# Designing a minibinder for a Pedobacter NIL domain-containing protein

The target is a NIL domain-containing protein from Pedobacter.

Target sequence: MSQHLSNRQIAPHHQVLNLPLSYQERLKANPDWPSKQVFKLEVHGSSNAEAILSEIAQRFSVRSQVVVSQIEQISGVRYGSLIVEIAGHPWDQKLAIDHCRCQGLSTQLLGYV

Starting binder: QKFFPLNAKFTAEEVEEIIDMAKKEFNRDGYGSGGLSEDDMEDMIDEIADMLENGATYDELKEKADKDPKYAWFLAAVMEAVVRYYLEKEAQQ

Co-folded model of the target and the binder:
Amino acid sequence: MSQHLSNRQIAPHHQVLNLPLSYQERLKANPDWPSKQVFKLEVHGSSNAEAILSEIAQRFSVRSQVVVSQIEQISGVRYGSLIVEIAGHPWDQKLAIDHCRCQGLSTQLLGYV
Amino acid sequence: QKFFPLNAKFTAEEVEEIIDMAKKEFNRDGYGSGGLSEDDMEDMIDEIADMLENGATYDELKEKADKDPKYAWFLAAVMEAVVRYYLEKEAQQ
């Protein structure tokens, strides 16, 4: 077990926003069509965020791009969160994010770009 | 996901509940109007309610979303609310 990981895992998930200021300035509270949604995805236990993001790209007509990643792997178990942009038709974007929730990820909408 | 009730027509009261479920998700997750006026939102909701009262299928909702992308977010939320409403109704037995 790595000692350097425990303090970062204490940080509150719903209050951490590690976005560069220049990115935050682009982030909008409301969508302008067409828009990308920006989500914070939280990984709990055995969920594999990378595999889930790959799956939504295959199953829905969406694209994802990781903007920030704070994911660590300890003995095959993943912890942490990542911030992603989800692009595509709004119908597909909604379905993709709901799929992520069904697969065990916690999702929080941060805004639009 | 693909489970959508076949041959279901909802009463006006059931449609109102389904629409409220979709609106709660729409508002809770921070989905904005995207520049839609209050009248546009009301017209969209009225049209969707009519579709549901007349037994709209999954394909009909998707077709409208493809035609009107600015409403597609809400239409997808309505589709999922229909599925949730139906499943919750079945589970209460």

All structures and binding changes described here are computational predictions, not experimental observations.

## Helix 1 and the target's charged patch

The first design makes the mutation E25D and is predicted to bind more tightly than the starting binder. In binder helix 1, E25 forms salt bridges with target K94 and R101 while lying near the negatively charged target D98. Aspartate, one methylene shorter, keeps the K94 bridge, loses R101 and remains near D98. These contacts alone do not explain the gain, which may come from an accompanying shift in the binder's pose. This design becomes the template, the best design so far, on which new mutations are made and against which they are judged.

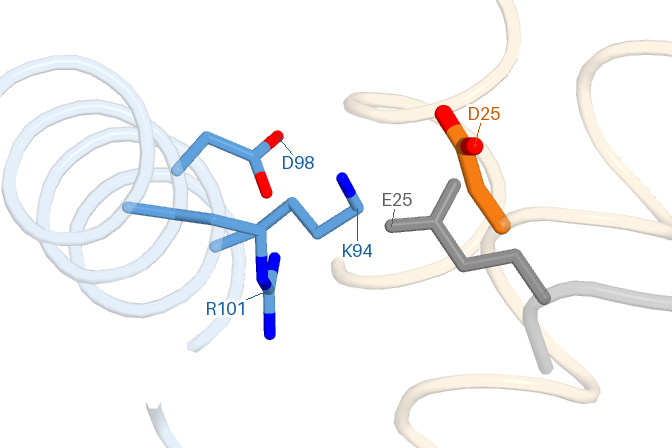
E25D beside target K94, D98 and R101, with the old side chain in gray, the new one in orange and the target's residues in blue. Each close-up shows one of several predicted models, with close polar atoms joined by dashes; the text counts only contacts that most of the models share.

## Helices 3 and 4 around target W91

With G35A+L61H, computed binding goes down sharply. In the template, binder loop residue G35 only brushes target N30 and P31, while L61 in helix 3 rests against target W91. The mutant has no reliable bound structure. A polar histidine may be a poor substitute for leucine against a tryptophan ring, but alanine could also restrict the loop. Neither mutation is kept.

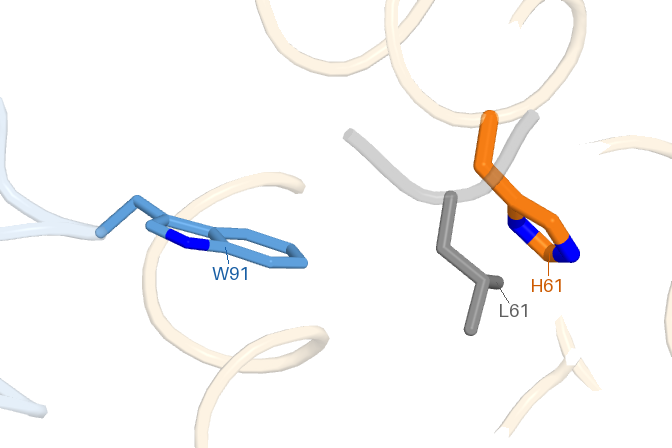
L61H near target W91, with the variant overlaid on the template's pose.

A72Q is computed to be strongly unfavorable. The methyl group of A72, in binder helix 4, fits against target P90 and W91, and with glutamine there the binder cannot be placed with confidence. The likely reason is that a longer, polar side chain has no room between those rings. The template keeps alanine.

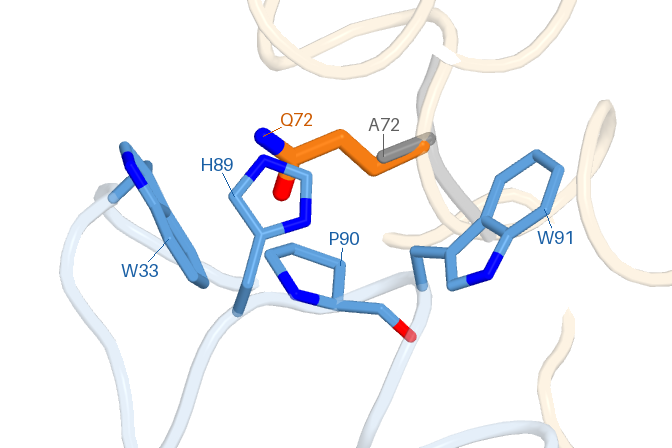
A72Q overlaid on the template's pose, with target W33, H89, P90 and W91.

The design carrying A77L+E80N is predicted to bind much more weakly and is dropped. Both positions are in binder helix 4, where A77 grazes target K94, and E80 forms a salt bridge with that lysine, touches target L95 and sits near target D98. No dependable complex emerges for the mutant. Asparagine removes a charge and leucine adds bulk near the same lysine, so either could be responsible.

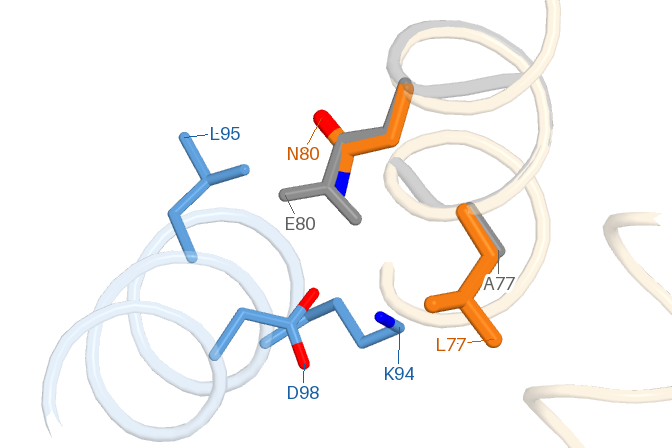
A77L+E80N overlaid on the template's pose, with target K94, L95 and D98.

Computed binding goes down with M79Y. Methionine in binder helix 4 touches both W91 and L95 of the target, whereas tyrosine reaches only W91. Elsewhere, binder D25 and W73 lose their contacts with target K94, while binder D29 picks up target K94 and L109, and binder Y31 hydrogen-bonds to target Q37. A flexible methionine probably fits this nonpolar surface better than a rigid ring, and the new polar contacts apparently do not compensate. M79 stays.

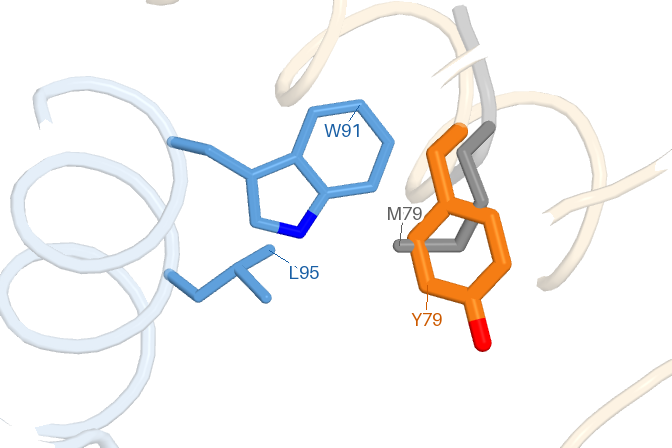
M79Y with target W91 and L95.

P69W+L75H is computed to be highly unfavorable and is not carried forward. In helix 4 of the template, P69 lies at the fringe of target W33 and P90, and L75 sits against target W91. The mutant's placement is too uncertain to assign new contacts. Histidine may spoil the nonpolar surroundings of W91, or the large tryptophan may crowd the edge of the site.

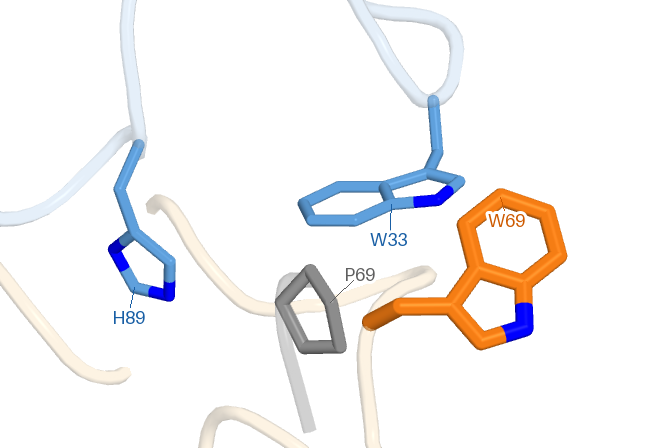
P69W with target W33 and H89.

For D25R+L61S, computed binding goes far down, and the template stands. Binder D25 pairs with target K94, and binder L61 helps cover target W91. With both changed, no convincing bound arrangement is found. Arginine would put a positive charge next to the lysine, and serine would remove most of the leucine's nonpolar surface. Both are plausible costs that this design cannot separate.

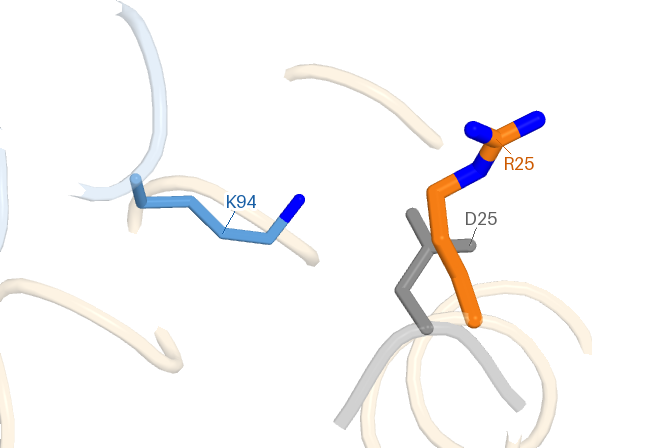
D25R near target K94, with the variant overlaid on the template's pose.

The L61V+K62E design is predicted to bind far more weakly and is discarded. L61 and K62 in binder helix 3 both lie against target W91, and the mutant has no trustworthy pose. Valine is still hydrophobic but has less reach than leucine. Lysine offers a long hydrocarbon stem to an aromatic ring, whereas glutamate shortens that stem and reverses the charge. Either change could loosen the fit.

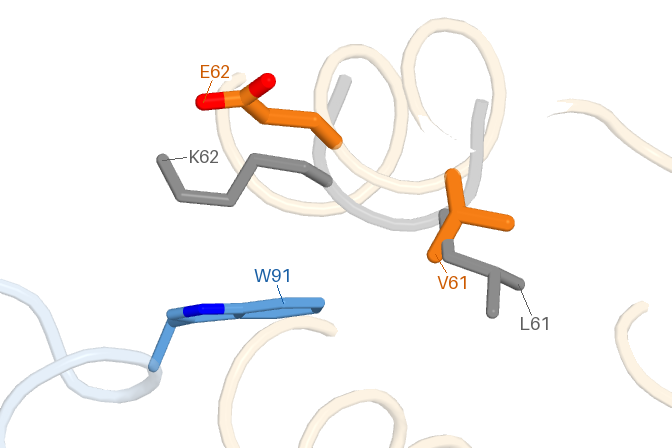
L61V+K62E overlaid on the template's pose, with target W91.

Y58L alone is computed to be very unfavorable. Tyrosine in binder helix 3 contacts target W91, and so does the leucine that replaces it, so the loss is not explained by a missing partner. The broad aromatic side chain may cover W91 more fully or support the binder's own fold. Merely touching the same residue does not make two side chains equivalent, and Y58 is retained.

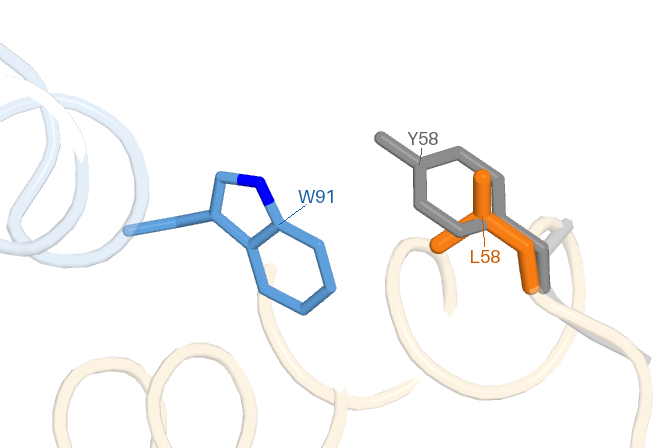
Y58L with target W91.

## The rim along target P31, W33 and P90

With G34L+P69Q, computed binding goes up. Leucine in the binder loop only skims target N30, P31 and Y112, as glycine does. In helix 4, glutamine settles against target W33 and P90, which proline hardly reaches. Binder F26, R28 and D29 also gain contacts with target K94, R101 and T107, respectively. The closer fit of Q69 is an attractive explanation, but replacing a glycine and a proline also alters backbone flexibility, and neither mutation is tested alone. Both enter the template alongside E25D.

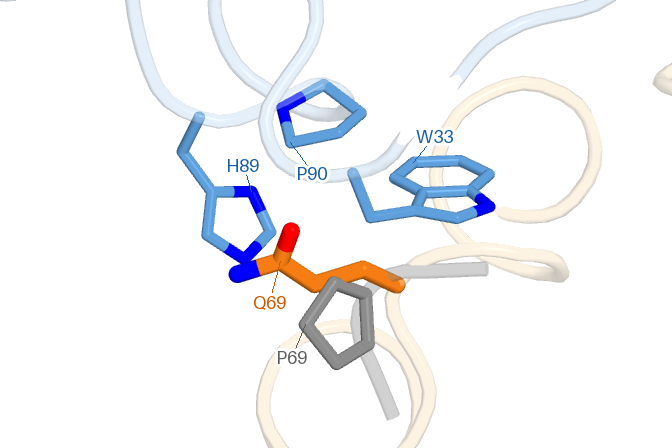
P69Q with target W33, H89 and P90.

The W73V design is predicted to bind much more tightly. In binder helix 4, tryptophan spreads across target P31, W33, Q37, P90, Q93, K94 and Y112, with hydrogen bonds to Q93 and the P90 backbone. Valine touches only W33, P90 and K94. Binder L34 now rests on target P31, while binder F26 and K70 lose their packing against target K94 and W33, respectively.

One reading is that tryptophan touches so much because it is too large for the space, and that valine lets the surrounding surfaces seat more comfortably. A long list of neighbors can reflect crowding. W73V joins the template.

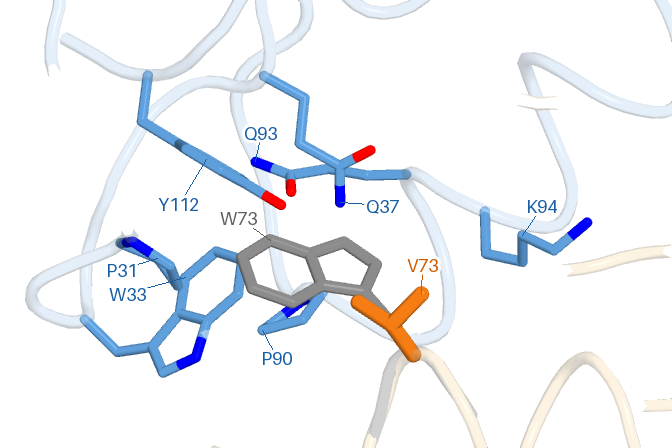
W73V with target P31, W33, Q37, P90, Q93, K94 and Y112.

L34Y+L75V is computed to be strongly unfavorable. Tyrosine in the binder loop keeps leucine's contact with target P31 and extends to target L109 and Y112. Binder V75 still touches target W91, but binder A72 no longer does, and binder D66 gains a hydrogen bond to target H89. The shorter valine may disturb the fit around W91, or tyrosine may push the binder out of position. Both leucines stay.

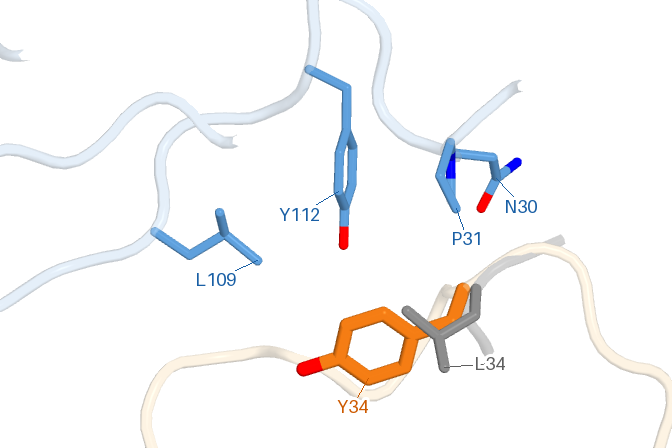
L34Y with target N30, P31, L109 and Y112.

Computed binding is essentially unchanged by K70R+A72G. At binder position 70, lysine and arginine both make only glancing contact with target W33. Glycine at 72 gives up alanine's close fit against target P90 and W91, while binder A76 gains contact with target L95. Set beside A72Q, this suggests that position 72 tolerates lost volume better than added volume. With no gain, the template is unchanged.

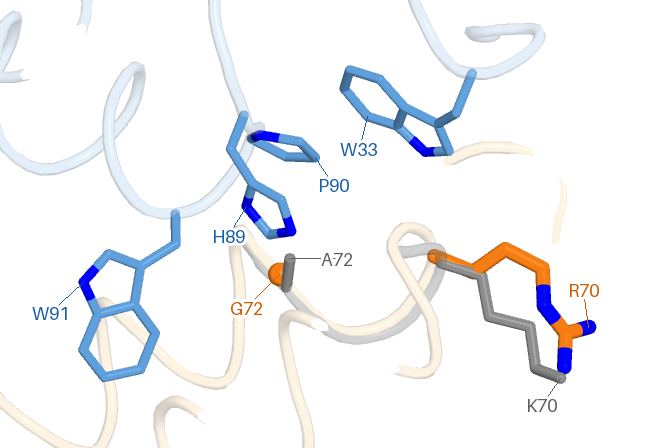
K70R+A72G with target W33, H89, P90 and W91, the template binder overlaid on the new pose.

## Polar contacts and the edges of the W91 site

The D29E+K70R design is predicted to bind about as tightly as the template. In helix 1 of the template, D29 forms a salt bridge with target K94 and a backbone-to-backbone hydrogen bond with target L109. Glutamate keeps the backbone bond and bridges to target R101 instead. It also touches target F39 and hydrogen-bonds to target T107 and the Q108 backbone. Binder R70 remains marginal to target W33, which gains a hydrogen bond from the backbone of binder Q69. New polar contacts must pay for displacing water, which may be why these bring no net benefit. Neither mutation is adopted.

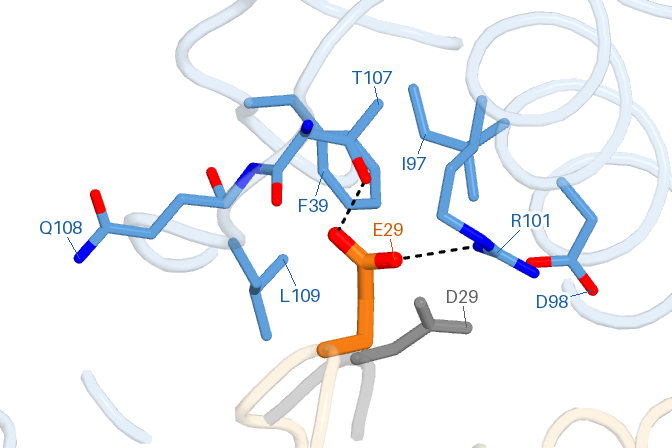
D29E with target F39, I97, D98, R101, T107, Q108 and L109.

Y31R is computed to be unfavorable. Tyrosine in the binder loop hydrogen-bonds to target Q37 and lies against Q37, K94 and L109. Arginine preserves the hydrogen bond and the L109 contact, but loses the other packing and brings a positive charge near K94. Binder E80 regains a salt bridge to that lysine, apparently without offsetting the repulsion and the loss of the ring. The template keeps Y31.

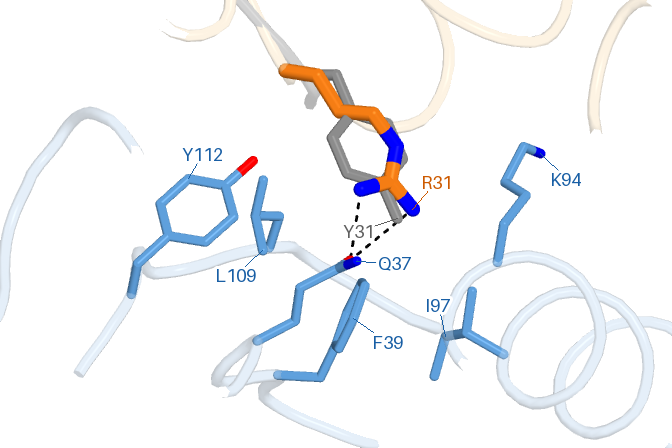
Y31R with target Q37, F39, K94, I97, L109 and Y112.

With K62R, computed binding stays about level. Arginine in binder helix 3 maintains lysine's contact with target W91 and adds a salt bridge to target D92. Binder D66 gains a hydrogen bond to target H89, while binder R28 loses its packing against target R101. Either long, positive side chain seems to suit this position, and K62 remains.

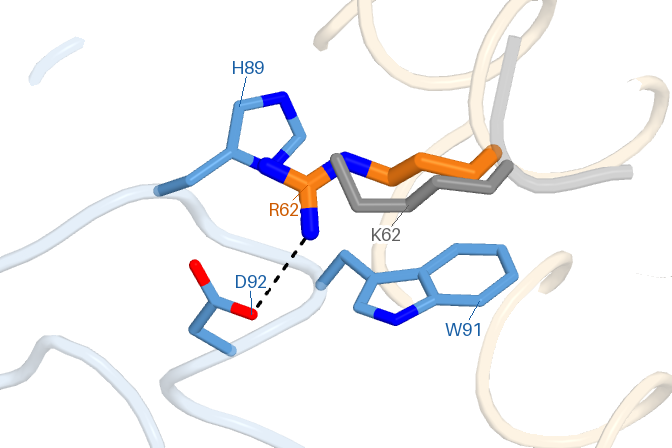
K62R with target H89, W91 and D92.

The R28L+A72Q design is predicted to bind far more weakly and is set aside. In the template, R28 of helix 1 leans on target R101 despite their like charges, and binder A72 fits against target P90 and W91. The mutant cannot be reliably positioned. A72Q alone causes a large predicted loss on an earlier template and could account for this one, so the effect of R28L remains unknown.

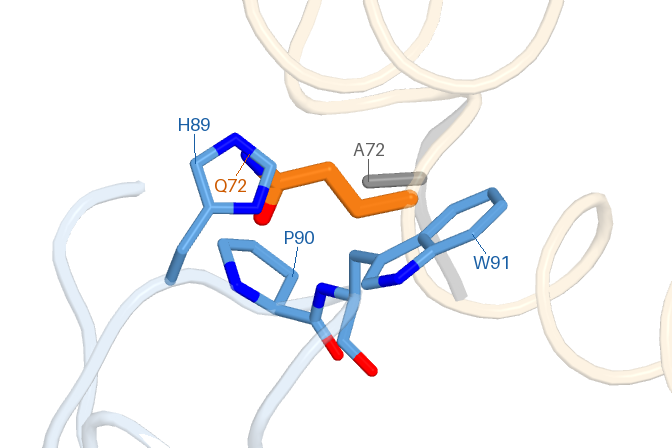
A72Q overlaid on the template's pose, with target H89, P90 and W91.

## Helix 2

D50E is computed to be roughly neutral. Neither aspartate nor glutamate at this position in binder helix 2 makes a lasting contact with the target. A small change that preserves charge away from the interface would be expected to matter little, and it is not kept.

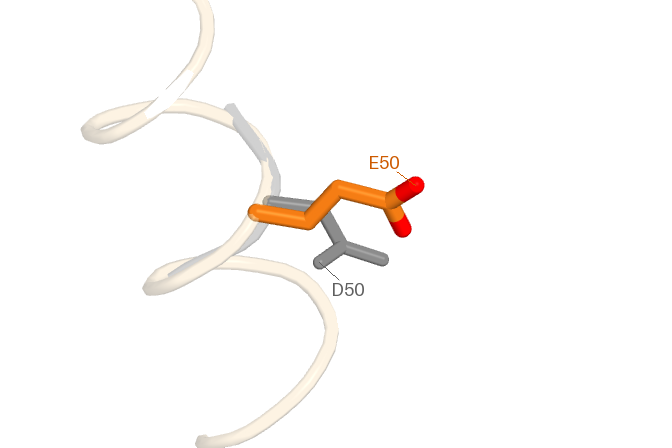
D50E, with no target residue near enough to be drawn.

## The interface as a whole

The best design carries E25D+G34L+P69Q+W73V. It is predicted to bind much more tightly than the starting binder, and its interface is modelled with confidence.

Final binder: QKFFPLNAKFTAEEVEEIIDMAKKDFNRDGYGSLGLSEDDMEDMIDEIADMLENGATYDELKEKADKDQKYAVFLAAVMEAVVRYYLEKEAQQ

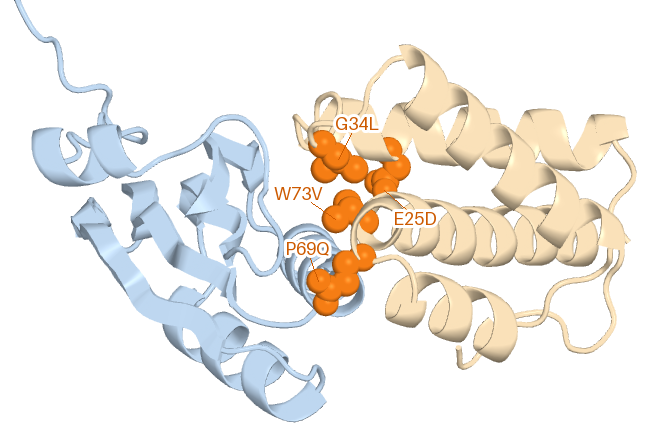
The final complex, with the target in pale blue, the binder in pale orange and the side chains that differ from the start as orange spheres.

The predictions favor a close, largely nonpolar enclosure for target W91, built from binder Y58, L61, K62 and A65 in helix 3 and A72, L75, A76 and M79 in helix 4. Single mutations support tyrosine over leucine at 58, methionine over tyrosine at 79, a small residue at 72, and either lysine or arginine at 62. Leucine is the safest choice at 61 and 75, although every replacement there comes with a second mutation.

At the rim formed by target P31, W33 and P90, the predictions strongly prefer compact valine to tryptophan at binder position 73, and they favor binder L34 and Q69 as a pair. Around target K94 they favor acidic partners, with aspartate at binder position 25 and apparently either acid at 29, whose backbone pairs with target L109. Binder Y31 supplies both packing and a hydrogen bond to target Q37, and E80 is worth keeping, on less direct evidence.

The changes to avoid, by these predictions, are added bulk at binder positions 72 and 73, shorter or more polar replacements for the large hydrophobic residues around target W91, and positive charge beside target K94. Additional contacts are no guarantee of tighter computed binding, and side chains sized to the available space appear to matter more.